The target is the REDY-like protein HapK from Mycobacteriaceae.

Target sequence: MPISAVNTFRLRSGVTAEQFERFSADLDRPTCLAFDVVLGFEVYLVDGADGASEATGDVTGASADVVEIMTVSSWPEWERVRDSSPELKPVVQRFDELVEPGSVATLLTRKTTLPQEI

Starting nanobody, numbered sequentially along the chain: QVQLQESGGGSVQAGGSLRLSCVASGSISDIRLVDWYRQAPGKQRELVAGIISSGSTMYGDFVKGRFTISRDNAKNTVYLQMDSLKPEDTAVYYCAAALWGEPITDDLYWGHGTQVTVSS

Every structure and binding outcome here comes from prediction, with nothing measured in the laboratory.

The first mutant combines S56G, P103I and D106T. The nanobody's Ser56, in CDR2, lies against the target's Glu97 and hydrogen-bonds to it. In CDR3, Pro103 grazes the target's Arg82, and Asp106 has no steady partner. The mutant underperforms in silico, and no reliable complex emerges. Losing the serine hydroxyl or the proline's restraint on the loop could each be responsible.

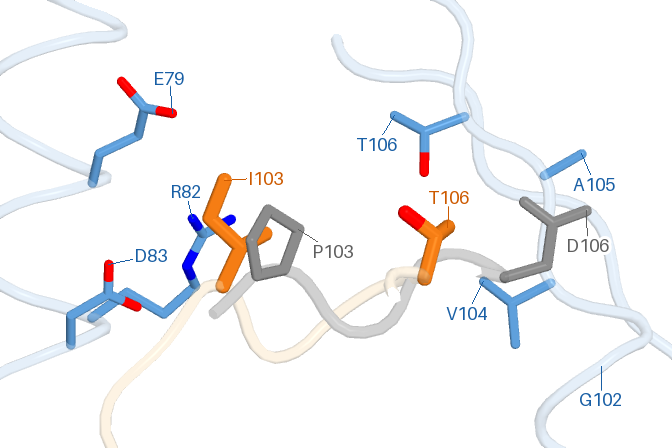
P103I and D106T near the target's Arg82, Asp83 and Thr106, with old side chains in gray, new ones in orange and target residues in blue. Only one of the repeated predictions is pictured each time, with dashes for its possible hydrogen bonds; a bond that most other predictions lack is treated as absent in the text.

Returning to the starting sequence, the next mutant carries D35G, S53P and S56H. Asp35, in CDR1, is just within reach of the target's Arg12 and Pro101, while CDR2's Ser53 and Ser56 hydrogen-bond to the target's Gln93 and Glu97, respectively. The predicted effect is strongly negative, and the binding position becomes uncertain. Two hydroxyl bonds are given up at once, and proline may also distort CDR2.

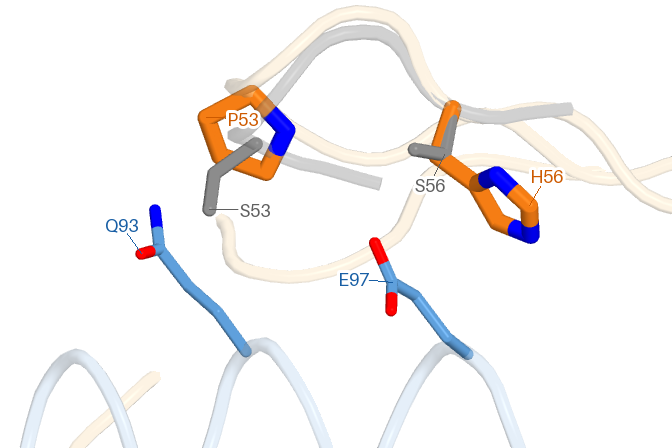
S56H and S53P laid onto the parent's pose, beside the target's Gln93 and Glu97.

I52V shortens a CDR2 side chain that rests on the target's Gln93, Asp96 and Glu97, and D106N neutralizes the unpartnered CDR3 aspartate. This mutant outperforms the starting design in silico and becomes the parent sequence. Val52 touches only the target's Asp96, and Asn106 still has no steady contact, but the nanobody's Ser54 gains a hydrogen bond to the target's Glu97. The smaller valine may let CDR2 settle, or shedding a negative charge may suit this acidic surface.

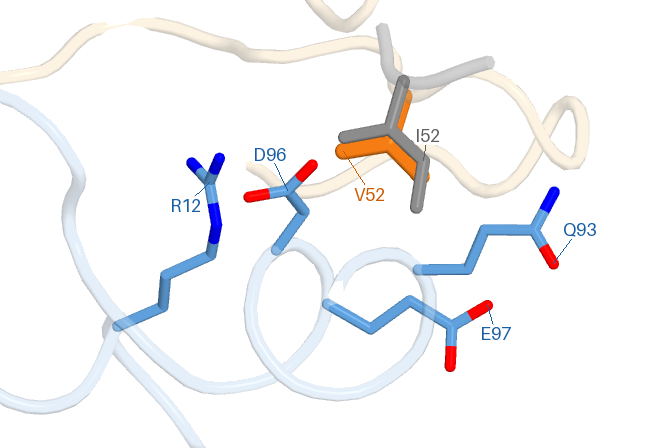
I52V among the target's Arg12, Gln93, Asp96 and Glu97.

R32V, D35S and L108D follow. In CDR1, Arg32 lies across the target's Val92 and Asp96, forming a salt bridge with the latter, and Asp35 now pairs with the target's Arg12. Leu108, in CDR3, brushes the target's Pro101 and Gly102. The mutant is far inferior by the score and cannot be placed with confidence. Removing both salt bridges is the likeliest explanation, though the new aspartate may contribute.

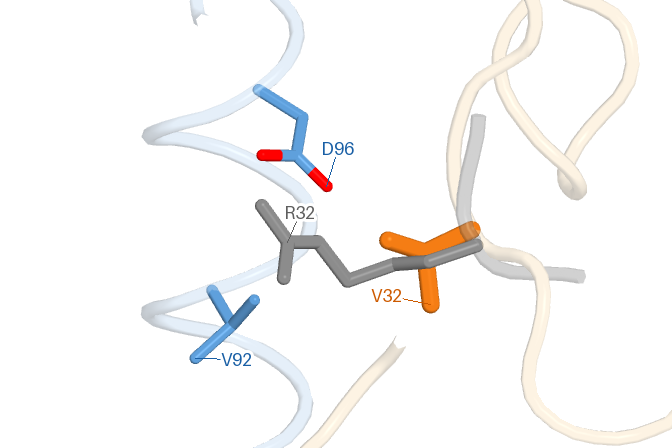
R32V laid onto the parent's pose, next to the target's Val92 and Asp96.

Another mutant joins D35G to the CDR3 mutations E102Q and T105D. Asp35 holds the salt bridge to the target's Arg12, Glu102 makes slight contact with the target's Asp83, and Thr105 sits against the target's Val104. The predicted effect is negative, with no dependable pose. Glycine cannot replace the ion pair, and aspartate is probably a poor neighbor for a nonpolar valine.

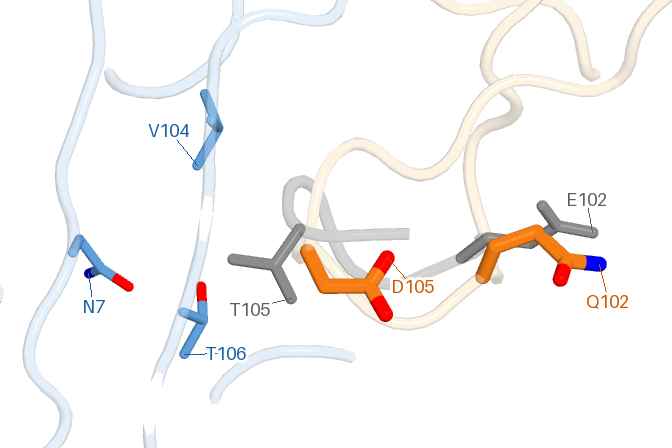
T105D and E102Q with the target's Asn7, Val104 and Thr106.

V52N and S54Y both alter CDR2, where Val52 touches the target's Asp96 and Ser54 bonds to the target's Glu97. The pair underperforms badly in silico, leaving the complex poorly defined. Tyrosine keeps a hydroxyl but holds it much farther from the backbone, probably too far for the same bond. Asparagine, meanwhile, puts a polar amide in place of a compact nonpolar group.

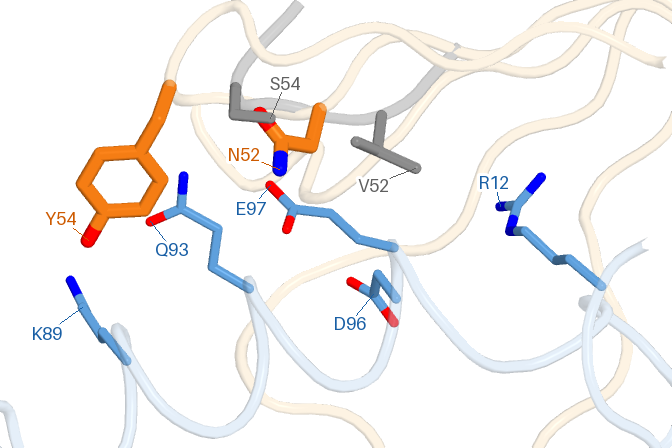
V52N and S54Y near the target's Gln93, Asp96 and Glu97.

D35R reverses the charge that pairs with the target's Arg12, and L108I reshapes a side chain in light contact with the target's Pro101 and Gly102. By the score, the result is much inferior to the parent sequence, and no convincing arrangement is found. Since the isoleucine is a conservative mutation, suspicion falls on the arginine, which would turn an attraction into a repulsion.

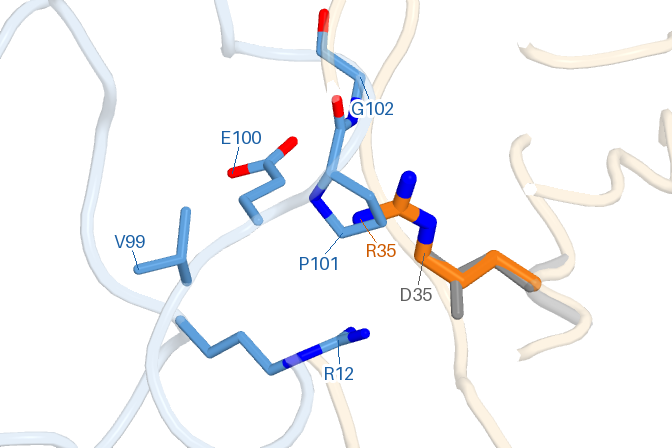
D35R laid onto the parent's pose, near the target's Arg12, Glu100 and Pro101.

Two tyrosines enter CDR3 with W100Y and T105Y. Trp100 spreads over Lys89, Val92 and Gln93 on a target helix, and Thr105 meets the target's Val104. The predicted effect is heavily negative, and the model settles on no clear pose. Tyrosine may cover the helix less fully than tryptophan while being too bulky for the threonine's place.

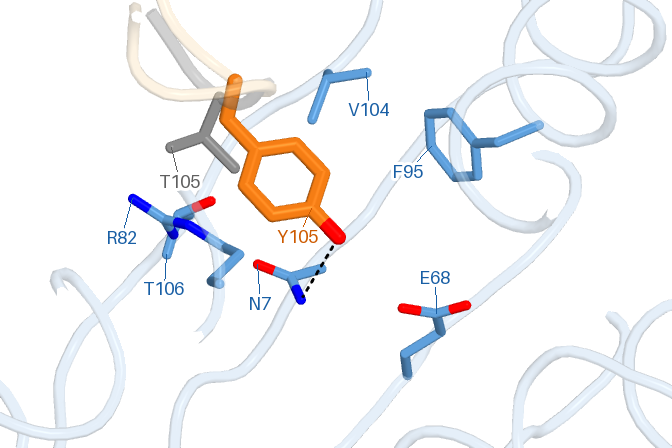
T105Y among the target's Arg82, Phe95, Val104 and Thr106.

G50R and S56D bring opposite charges into CDR2. Gly50 makes no lasting contact, whereas Ser56 donates a hydrogen bond to the target's Glu97. This mutant is markedly inferior by the score, and its placement is unreliable. Each charge plausibly meets its like, with the new aspartate facing the target's Glu97 and the new arginine near the target's Arg12.

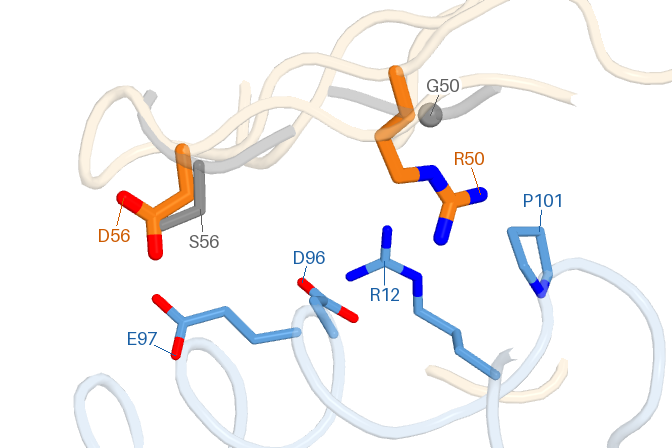
S56D and G50R with the target's Arg12, Asp96, Glu97 and Pro101.

The same positions change in G50Y and S56H, again replacing a glycine without contacts and a serine bonded to the target's Glu97. The mutant underperforms in silico. Tyr50 reaches the target's Arg12, and His56 leans on the target's Glu97 without the hydrogen bond. The nanobody's Met58 loses its own contact with that arginine, and its framework Asp61 no longer bonds to the target's Ser13. The added bulk seems to displace existing interactions.

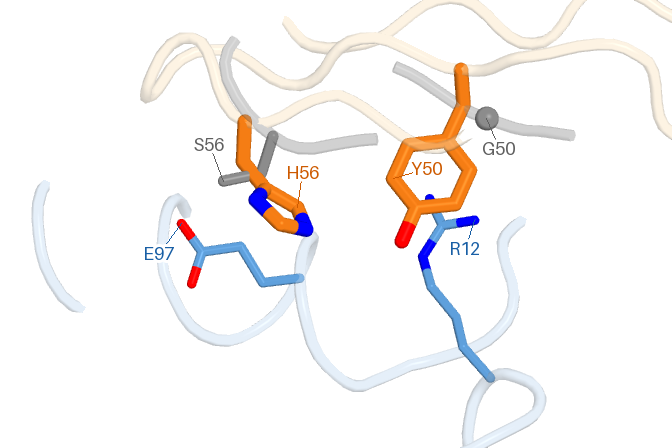
S56H and G50Y beside the target's Arg12 and Glu97.

R32Y, G50D and W100S involve all three CDRs. Arg32 supplies the salt bridge to the target's Asp96, Gly50 has no steady partner, and Trp100 covers the target's Lys89, Val92 and Gln93. The predicted effect is severely negative, and no trustworthy complex results. An ion pair and a broad aromatic surface disappear together, which probably weakens the hold on the helix whatever the aspartate does.

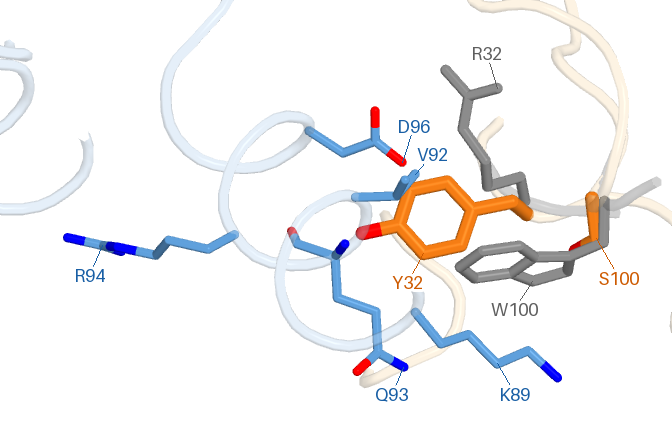
R32Y and W100S laid onto the parent's pose, along the target's Lys89, Val92, Gln93 and Asp96.

S53N changes only a CDR2 serine, which in this parent sequence makes marginal contact with the target's Gln93. The mutant underperforms by a wide margin in silico and has no well-defined pose. So light a contact does not explain the loss. Serine's small size or its influence on the loop's shape may be what matters.

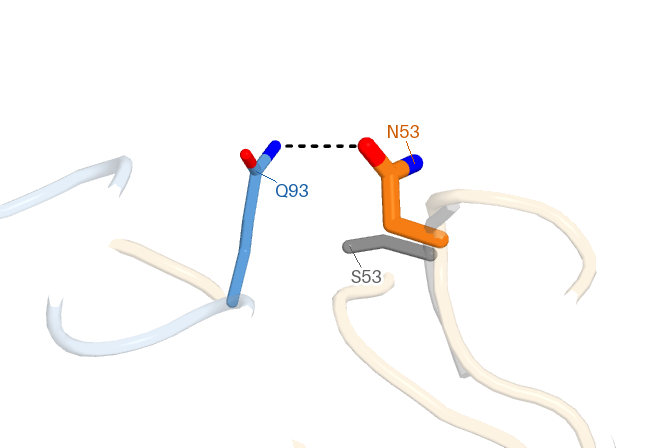
S53N next to the target's Gln93.

L33Y is also a single mutation, at a CDR1 leucine that touches the target's Asp96 and Pro101. It is far inferior by the score, and the nanobody's position becomes doubtful. The site lies between the nanobody's two salt-bridging residues, Arg32 and Asp35, and may have too little room for a rigid aromatic ring.

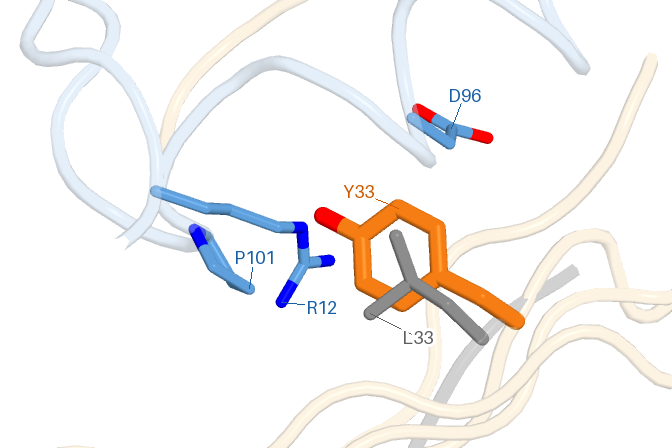
L33Y among the target's Arg12, Asp96 and Pro101.

S54T, E102R and I104F come next. Ser54 bonds to the target's Glu97, while in CDR3 Glu102 skims the target's Asp83 and Ile104 rests on the target's Phe95. The predicted effect is strongly positive, and all three pass into the parent sequence. Thr54 keeps the hydrogen bond and adds contact with the target's Gln93. Phe104 reaches the target's Arg82, Val91 and Val92 as well as Phe95. The nanobody's Pro103 now meets the target's Asp83 and Val92, and its framework Leu47 meets the target's Glu100. Better filling of a largely nonpolar patch is an attractive explanation, although no mutation is tested alone. Arg102 sits near the like charge of the target's Arg82, so its contribution is unclear.

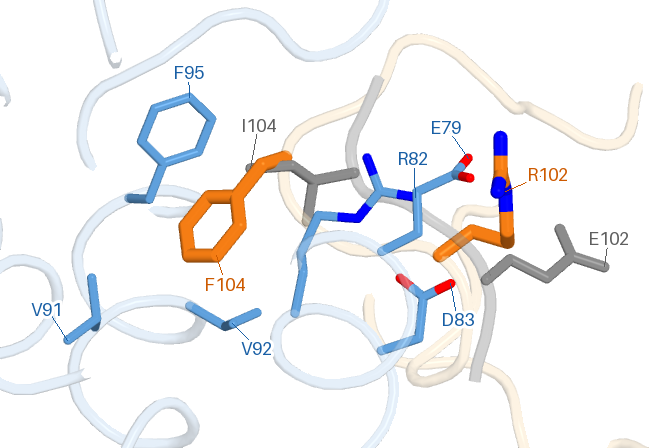
I104F and E102R with the target's Arg82, Asp83, Val91, Val92 and Phe95.

V52I and F104W each enlarge a side chain. Val52 touches the target's Asp96, and Phe104 sits among the target's Arg82, Val91, Val92 and Phe95. The mutant greatly underperforms the parent sequence in silico. Ile52 adds contact with the target's Glu97, and Trp104 trades the target's Val91 for Leu88. The nanobody's Ser53 and Met58 gain interactions, but its Thr54 loses the bond to the target's Glu97, and its Asp35 and Leu47 lose contact with the target's Pro101 and Glu100, respectively. The larger groups may lever the surfaces out of register.

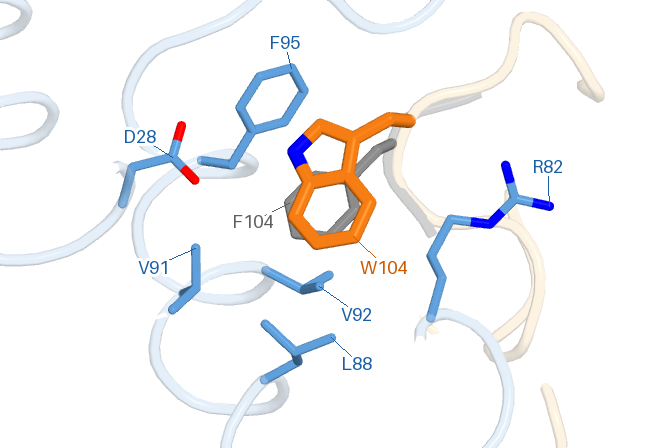
F104W among the target's Arg82, Leu88, Val91, Val92 and Phe95.

L33T puts a small polar residue in place of the leucine that touches the target's Asp96 and Pro101. The mutant is superior by the score and becomes the parent sequence. Of those two contacts, Thr33 keeps only the aspartate, while the nanobody's framework Tyr37 gains a hydrogen bond to the backbone of the target's Pro101. Together with the L33Y result, this suggests that less bulk here lets the target's loop approach the framework.

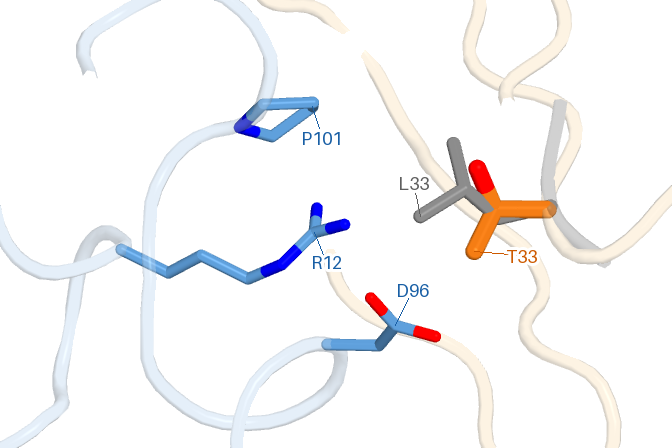
L33T with the target's Arg12, Asp96 and Pro101.

T33Y, D35V and T54R are then combined. Thr33 touches the target's Asp96, Asp35 pairs with the target's Arg12 and lies against its Pro101, and Thr54 engages the target's Gln93 and Glu97. The predicted effect is sharply negative, and the pose shifts. Tyr33 spans the target's Asp96 and Pro101, and Val35 keeps only the proline contact. Arg54 forms a salt bridge with the target's Glu97, and the nanobody's Ser56 leaves that glutamate to join Thr57 in bonding to the target's Arg12. The nanobody's Met58 reaches the target's Pro101, but Tyr37 loses its bond there. The new interactions apparently cannot make up for the network they replace.

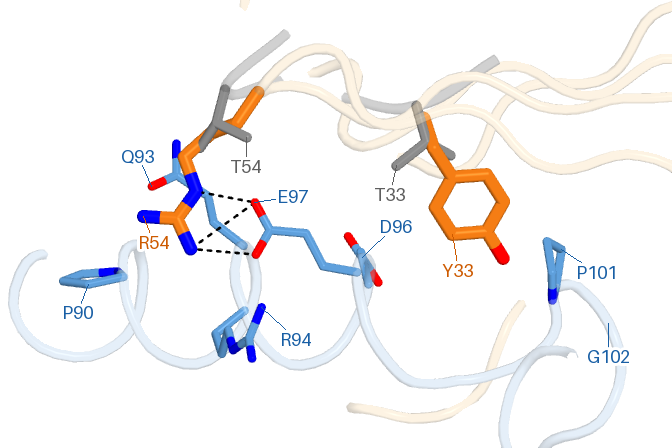
T54R and T33Y near the target's Gln93, Asp96, Glu97 and Pro101.

T54I acts alone on the threonine that touches the target's Gln93 and hydrogen-bonds to its Glu97. The mutant is inferior by the score. Ile54 preserves the glutamine contact but has no hydroxyl to offer the glutamate. Because both side chains are beta-branched, the missing hydrogen bond is the likely cause.

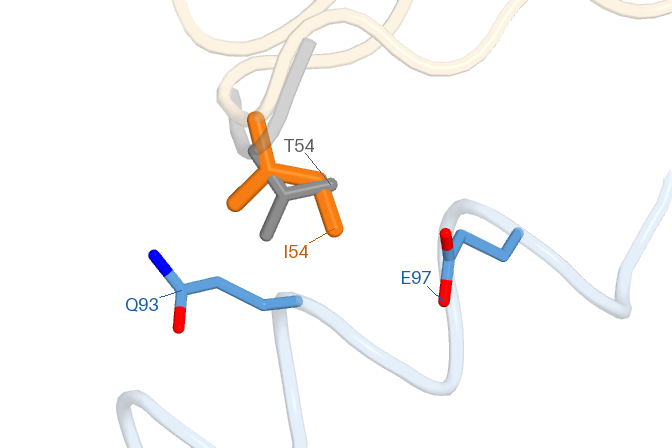
T54I beside the target's Gln93 and Glu97.

The best design is therefore the parent sequence carrying L33T, I52V, S54T, E102R, I104F and D106N. It far outperforms the starting nanobody in silico, and its interface is predicted with confidence.

Final sequence: QVQLQESGGGSVQAGGSLRLSCVASGSISDIRTVDWYRQAPGKQRELVAGIVSTGSTMYGDFVKGRFTISRDNAKNTVYLQMDSLKPEDTAVYYCAAALWGRPFTNDLYWGHGTQVTVSS

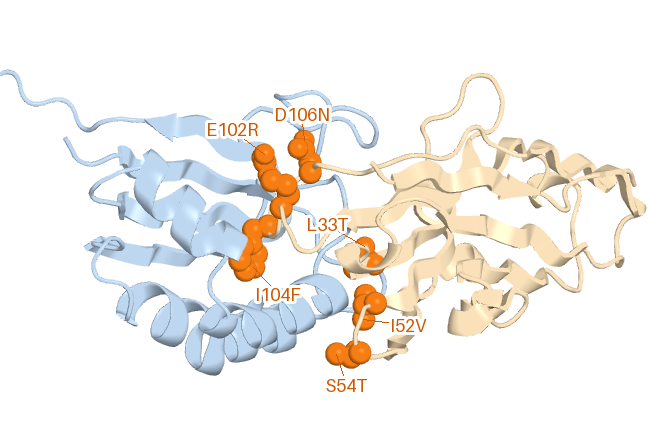
The final complex, with the target in pale blue, the nanobody in pale orange and the side chains that differ from the start as orange spheres.

The predictions favor a binder that covers the nonpolar part of the target's helical surface with aromatic rings. The nanobody's Trp100 lies over the target's Lys89, Val92 and Gln93, and its Phe104, flanked by Pro103, fits among the target's Arg82, Val91, Val92 and Phe95. Complementary charges sit alongside, with the nanobody's Arg32 facing the target's Asp96 and its Asp35 facing the target's Arg12. Every mutant that gives up either charge is predicted to do worse, though each carries other mutations too.

At the target's Gln93 and Glu97, the models prefer short hydroxyl side chains, supplied by the nanobody's Ser53, Thr54 and Ser56. They also favor compact residues nearby, namely Thr33, Gly50 and Val52. These appear to leave room for the nanobody's Tyr37 and Leu47 to meet the target's Pro101, and for its Met58 and Asp61 to reach the target's Arg12 and Ser13.

The clearest things to avoid, each predicted to hurt on its own, are tyrosine at nanobody position 33, asparagine at 53 and isoleucine in place of the threonine at 54. Combined mutations also argue against like charges opposite the target's Arg12 or Glu97, and against extra bulk at nanobody positions 50, 52 and 56 or a ring larger than phenylalanine at 104. On this surface, a bigger side chain that makes a new contact often does so at the expense of its neighbors.